Design review of a nanobody against a HIRAN domain-containing protein

The target, a HIRAN domain-containing protein from Pseudomonadota: MNRRSFLSTLTALLGAGGASAATLSLGGQSNTEHRIELLRSPIAGFQYHDGETVWSQLRVADALQLIREADNVHDPRAVRVEWQGHILGYVPRLDNATISYLLDHQQNLQAYITALEESRNPWQRVTFTVHLAT

The starting nanobody: QVQLQESGGGLVQAGGSLRLSCAASGNISSSYATGWYRQAPGKERELVAGIPRRGKTYYADSVKGRFTISRDNAKNTVYLQMNSLKPEDTAVYYCAVGDIGFRGDDDDYDYWGQGTQVTVSS

Modelled complex:
């Protein structure tokens, strides 16, 4: 099993005789980030947007953009899912509370495709995940 | 509270046409997503056509160019026009309407009809 770790480590050095300061050097630290998986889900409404048009171009691990639709009068927690400027659908309404909250607080969320399946059922075609990067 | 009743099913020869109607007993506004599903014996229920609140009208590949979904809000009715029918279209057809925020699966639809049988003979 190949695992990538994105943990960042801050090392502080203490000096003798008083107050101490730590200097963070980009060249001296691991480029590891800590990621928390928030959601693993199909894309809601995939059949109603651009997904069928771009289907042959989608690949596993492709990055997805999460766009907050706070002015959506029918779902005030709506989060639109885009691929390269194309609308693929939405984070499911039943699962979007945490994601919409974190986006409203400008947290760094990362989303990407985890599975693609040719299926007659559009809700089974694209599975994606959302992670919080700290 | 919405109750849905389908009508217009029946026996038709291949190449024929049928129009299914879905009358709602409660008010269905333009804010509701609507869809037609079908289920043949021994198969999963599948979405045939849908009108979402946001986005494009959907048609399953097997019915594109032959079937047309529409909605008449003044009559509180959803329609499915089925042309060039094939024996493979034989199924029970269900009307469904659902809340906006629509995920495009069966669990997002709040209200379902009882179903109407469509049988296409060769």

The target site is mostly loops, including Ala44 to His49, Asn72 to Asp75 and Val91 to Asp95, with Tyr90 on a strand and Pro122 and Trp123 in a helix. Numbering is sequential along each chain, with no antibody scheme. All structures and outcomes here come from computation, not measurement. Each design is compared with the parent sequence, the best so far.

The first design, R54E with F102Q, is strongly favored by the calculation. The starting nanobody has no reliable pose, whereas here CDR3 Gln102 makes a backbone-to-backbone hydrogen bond with target Arg93, and CDR2 Glu54 grazes target His49. Neither mutation can be credited alone, and both enter the parent sequence.

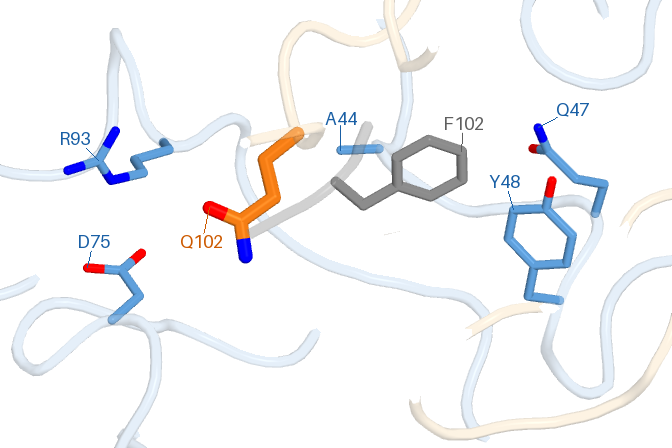
F102Q near target Tyr48, Asp75 and Arg93, with the old side chain gray, the new one orange and target residues blue. Each close-up shows one of several predicted models, with close polar atoms joined by dashes; the text goes by what most predictions agree on, which may be fewer bonds.

With G101Y in CDR3, predicted binding is much stronger. Gly101 has no stable contact. In a shifted pose, Tyr101 hydrogen-bonds to target Asn72, lies against Asn72, His74, Tyr90 and Arg93, and pairs backbones with Arg93. Binder Ser30 and Ser31 replace Arg53 at target His74. A ring with a polar tip seems suited to this partly aromatic, partly polar patch, and Tyr101 is carried forward.

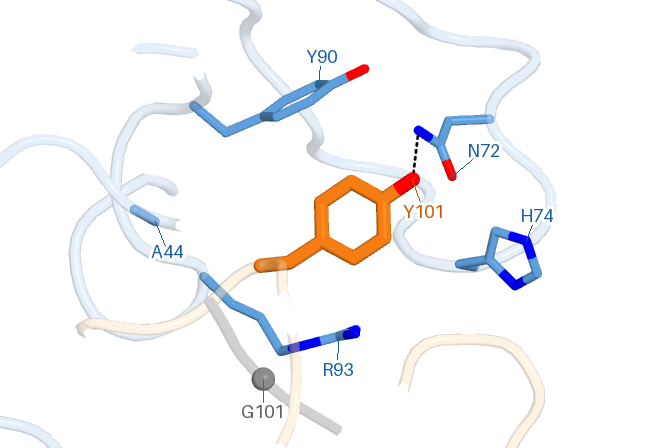
G101Y among target Asn72, His74, Tyr90 and Arg93, with the old binder laid onto the new pose.

Combining P52Q, D99W and D108N is predicted to be highly deleterious. In the parent, CDR2 Pro52 rests on target Tyr48, CDR3 Asp99 forms a salt bridge with target Arg93, and Asp108 has no lasting contact. The variant has no dependable pose, so the cause cannot be located.

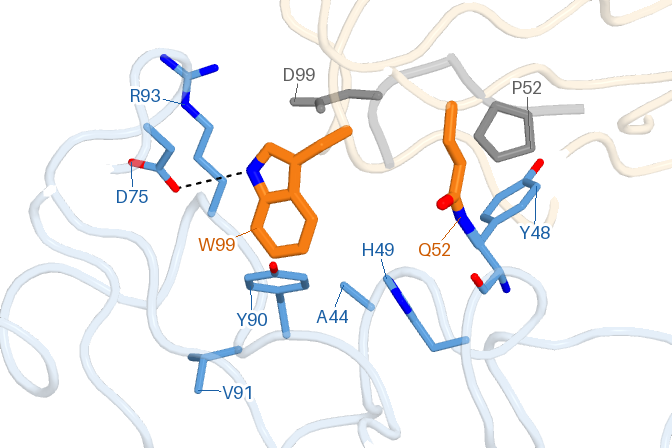
D99W and P52Q with target Tyr48, Tyr90 and Arg93.

P52F alone is strongly disfavored by the calculation. Phenylalanine still meets target Tyr48, but binder Lys56 loses its backbone hydrogen bond to that residue, Tyr58 loses its packing there, and Leu47 leaves target Trp123. The compact proline probably lets its neighbors settle around Tyr48 in a way the larger ring does not.

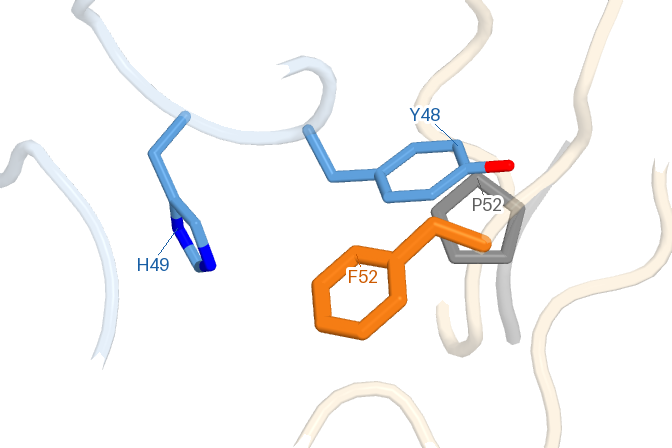
P52F beside target Tyr48 and His49.

S31K with E54H gives much weaker predicted binding. In the parent, CDR1 Ser31 sits against target His74 and Glu54 hydrogen-bonds to it; neither replacement holds a contact. Either loss could be responsible.

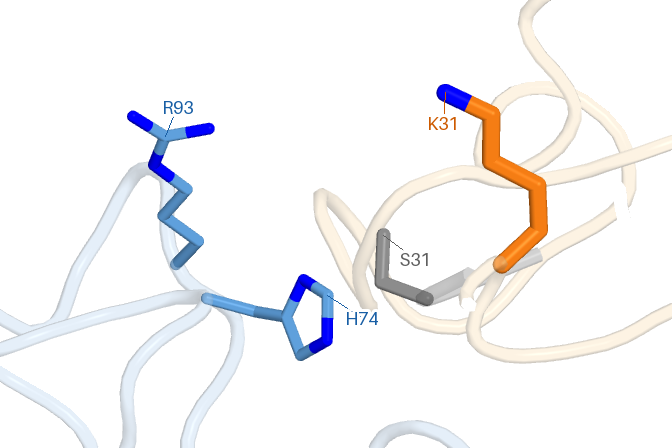
S31K near target His74 and Arg93.

The calculation heavily disfavors Y101T. Threonine keeps the backbone bond to target Arg93 but none of the tyrosine's side-chain contacts. The pose moves, and binder Ser30 and Ser31 release target His74. A hydroxyl on so short a side chain apparently cannot reach target Asn72.

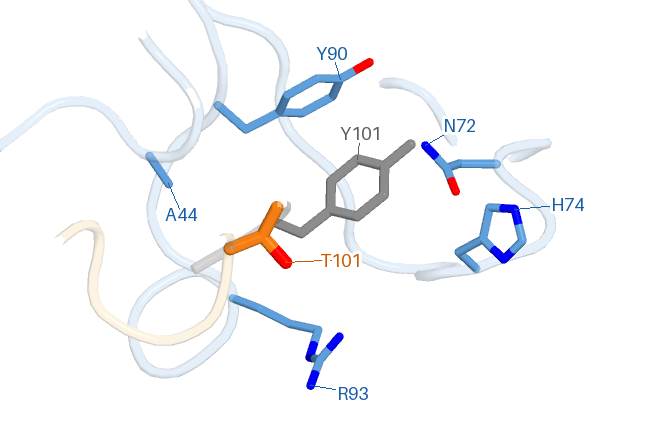
Y101T with target Asn72, His74, Tyr90 and Arg93.

For G50Y, R103W and D110W together, predicted binding is far weaker, despite new contacts. CDR2 Tyr50 hydrogen-bonds to the backbone of target Gln47 and Tyr48, where glycine made only slight contact, and both CDR3 tryptophans reach target Trp123. However, the salt bridge from Arg103 to target Asp95 disappears, and in the shifted pose binder Leu47 loses Trp123 and Lys56 its bond to Tyr48. The added bulk may displace better interactions than it supplies.

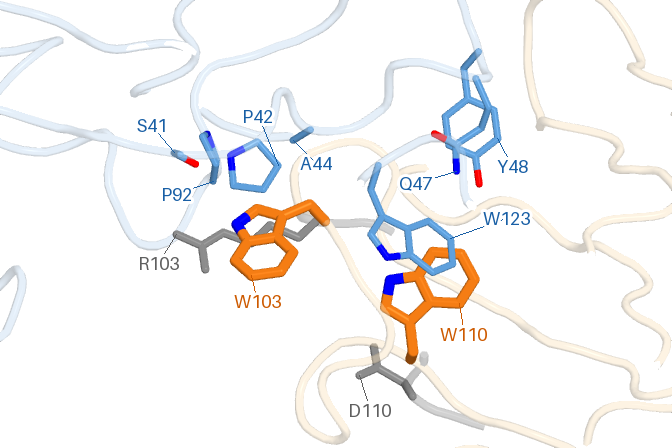
R103W and D110W with target Pro42, Pro92 and Trp123.

Y101G with D108E is predicted to be very deleterious. Gly101 merely brushes target Ala44, the pose shifts, and binder Ser30 and Ser31 lose target His74. CDR3 position 108 has no stable contact either way, so the missing tyrosine is the likelier cause.

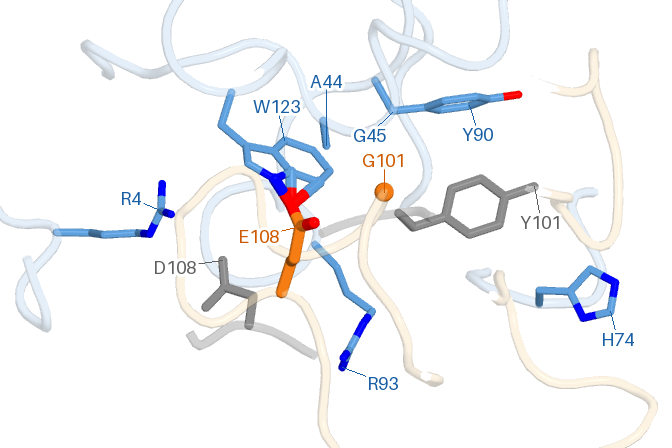
Y101G and D108E with target Ala44, His74, Tyr90 and Arg93.

The pair Y101F and Q102F is disfavored by the calculation. Phe101 keeps the packing on target His74, Tyr90 and Arg93 but loses Asn72 entirely. Phe102 covers target Arg93 as well as Leu94, which Gln102 already touches. That extra packing does not appear to repay the lost hydrogen bond.

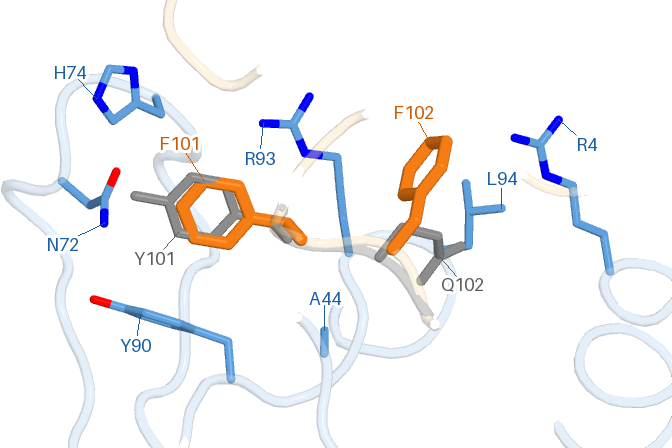
Y101F and Q102F with target Asn72, Tyr90, Arg93 and Leu94.

Predicted binding drops sharply with Y101L and D107N. Leu101 keeps the backbone bond to target Arg93 but lies against Ala44 instead of the tyrosine's partners, and binder Arg103 loses target Pro92. CDR3 position 107 holds no contact before or after, which suggests that hydrophobicity alone is insufficient at 101.

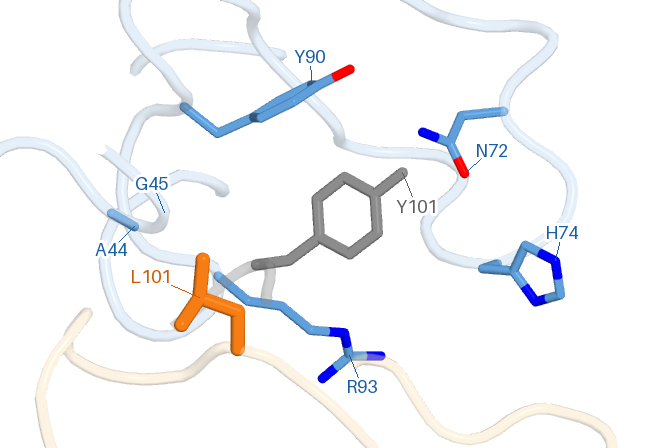
Y101L with target Ala44, Asn72, His74 and Tyr90.

S31Y with G55I is predicted to be deleterious. Tyr31 touches target His74 as serine does, and CDR2 Ile55 packs against target Tyr48, which glycine only skims. Two backbone hydrogen bonds are lost, from binder Lys56 to target Tyr48 and from binder Ile100 to target Gly45, and they may outweigh the new packing.

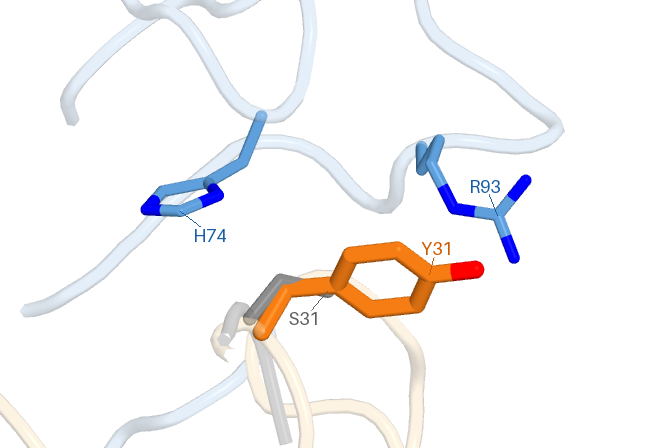
S31Y near target His74 and Arg93.

On its own, Y101F makes predicted binding much weaker. Only a hydroxyl is removed, yet the ring loses all the tyrosine's contacts and just grazes target Leu94, while binder Ser30 and Ser31 leave target His74. The bond to target Asn72 probably helps seat the ring. The milder loss in the earlier double mutant suggests that Phe102 partly compensates.

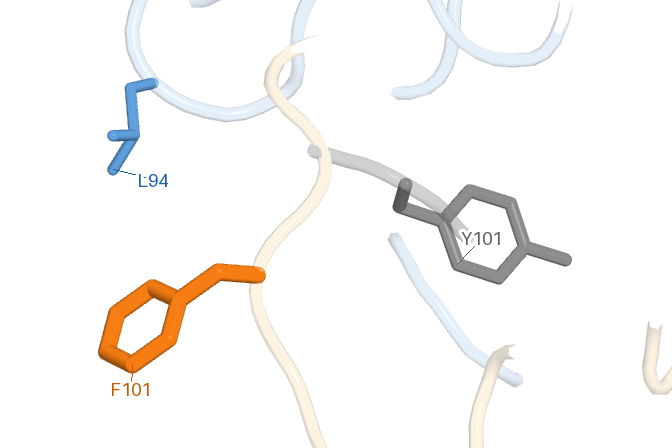
Y101F near target Leu94, with the old binder laid onto the new pose.

G55R with D107E is strongly disfavored by the calculation. Unlike glycine, Arg55 packs against target Tyr48 and His49 and hydrogen-bonds to Tyr90, while position 107 still has no steady partner. Binder Arg103 loses its salt bridge to target Asp95, a possible cause, although the contacts do not explain why it breaks.

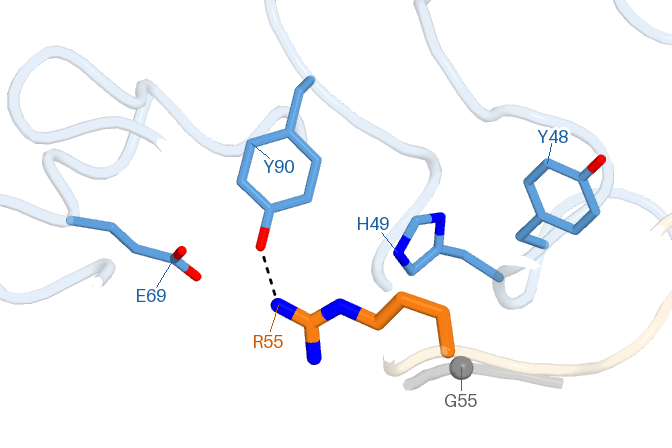
G55R with target Tyr48, His49 and Tyr90.

S30G with Y101R is predicted to be severely deleterious. Gly30 lacks the serine's hydrogen bond to target His74, and Arg101 retains only target Tyr90 as the pose changes. A flexible cation may be a poor fit beside target Arg93, though the two mutations cannot be separated.

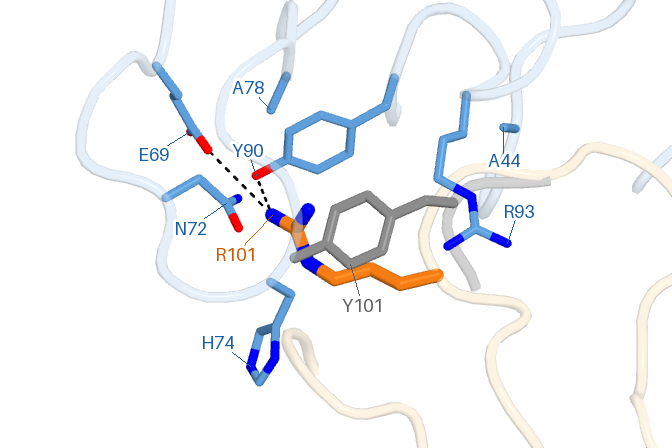
Y101R with target Asn72, His74, Tyr90 and Arg93.

The combination of R53S, Q102R and D105G is predicted to be beneficial. CDR2 position 53 has no stable contact before or after, and CDR3 position 105 stays at the edge of target Trp123. Arg102 lies along target Arg93, whereas glutamine rests on Leu94. Arginines can stack despite their like charges, but these contacts do not clearly explain the gain. All three mutations join the parent sequence.

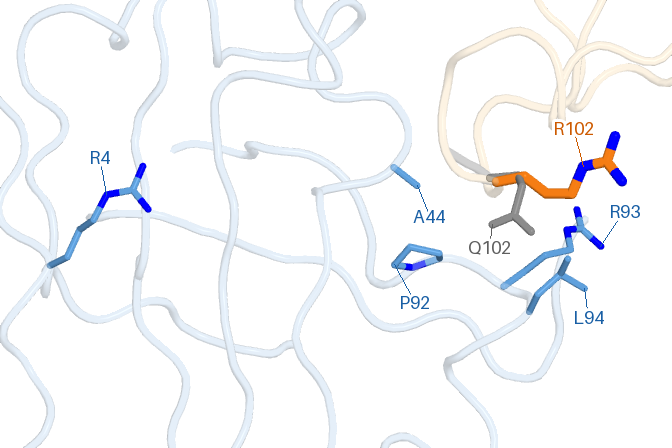
Q102R with target Pro92, Arg93 and Leu94.

With G104F and D110P in CDR3, predicted binding is stronger. Phe104 packs against target Trp123, which glycine hardly reaches, while position 110 has no steady contact either way. Framework Arg45 and Leu47 gain backbone hydrogen bonds to target Asn121, although the salt bridge from binder Asp99 to target Arg93 is lost. Aromatic packing is a plausible cause, but proline may also shape the loop. Both mutations are kept.

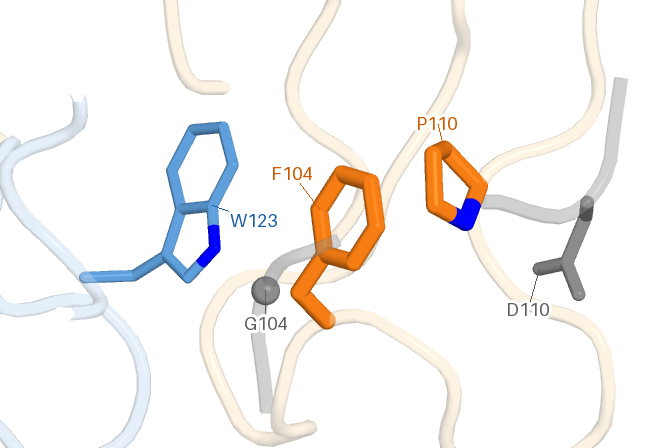
G104F and D110P with target Trp123.

P52F with K56H is heavily disfavored by the calculation. In the parent, Pro52 sits against target Tyr48, and CDR2 Lys56 pairs backbones with Tyr48 and forms a salt bridge with target Asp50. The variant has no reliable pose. Since P52F was already costly alone, the role of K56H remains uncertain.

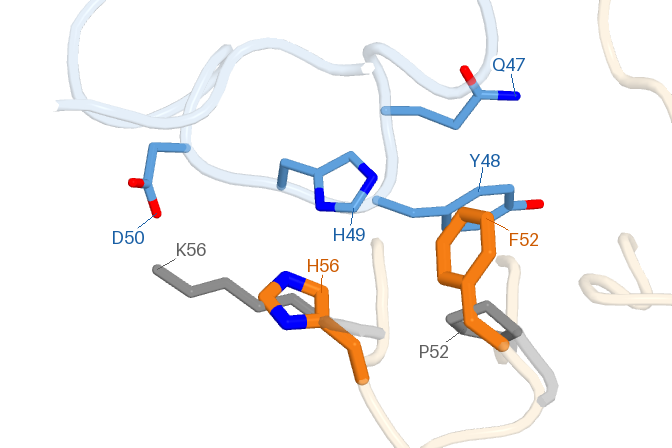
K56H and P52F near target Tyr48 and Asp50, with the variant laid onto the earlier design's pose.

The best design carries R53S, R54E, G101Y, F102R, G104F, D105G and D110P. Its modelled interface is confident, and the calculation favors it far above the start.

Its sequence: QVQLQESGGGLVQAGGSLRLSCAASGNISSSYATGWYRQAPGKERELVAGIPSEGKTYYADSVKGRFTISRDNAKNTVYLQMNSLKPEDTAVYYCAVGDIYRRFGDDDYPYWGQGTQVTVSS

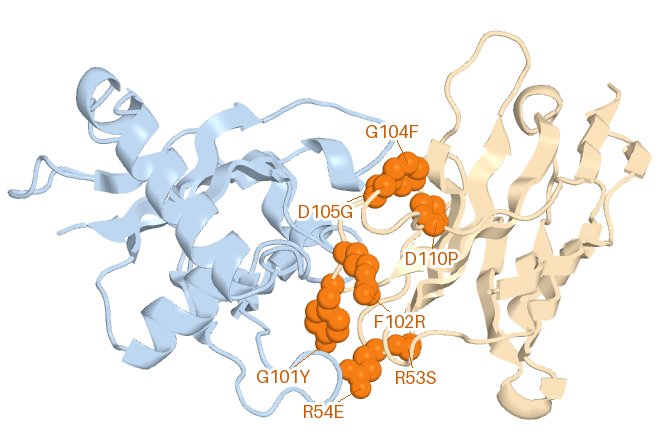
The whole final complex, with the target pale blue, the binder pale orange and side chains that differ from the start as orange spheres.

The predictions most clearly favor tyrosine at binder position 101, with its ring against target His74 and Tyr90, a hydrogen bond to Asn72 and its backbone paired with Arg93. They also favor compact Pro52 against target Tyr48, with binder Lys56 and Tyr58 holding that loop.

Evidence from combined mutations supports Ser30, Ser31 and Glu54 around target His74, Arg103 for its salt bridge to target Asp95, and an aromatic at 104 joining framework Tyr37 and Leu47 on target Trp123. Position 102 accepts glutamine or arginine. The calculations argue against replacing Tyr101, enlarging Pro52, or adding bulk at 50 or 55 at the expense of existing backbone bonds and salt bridges.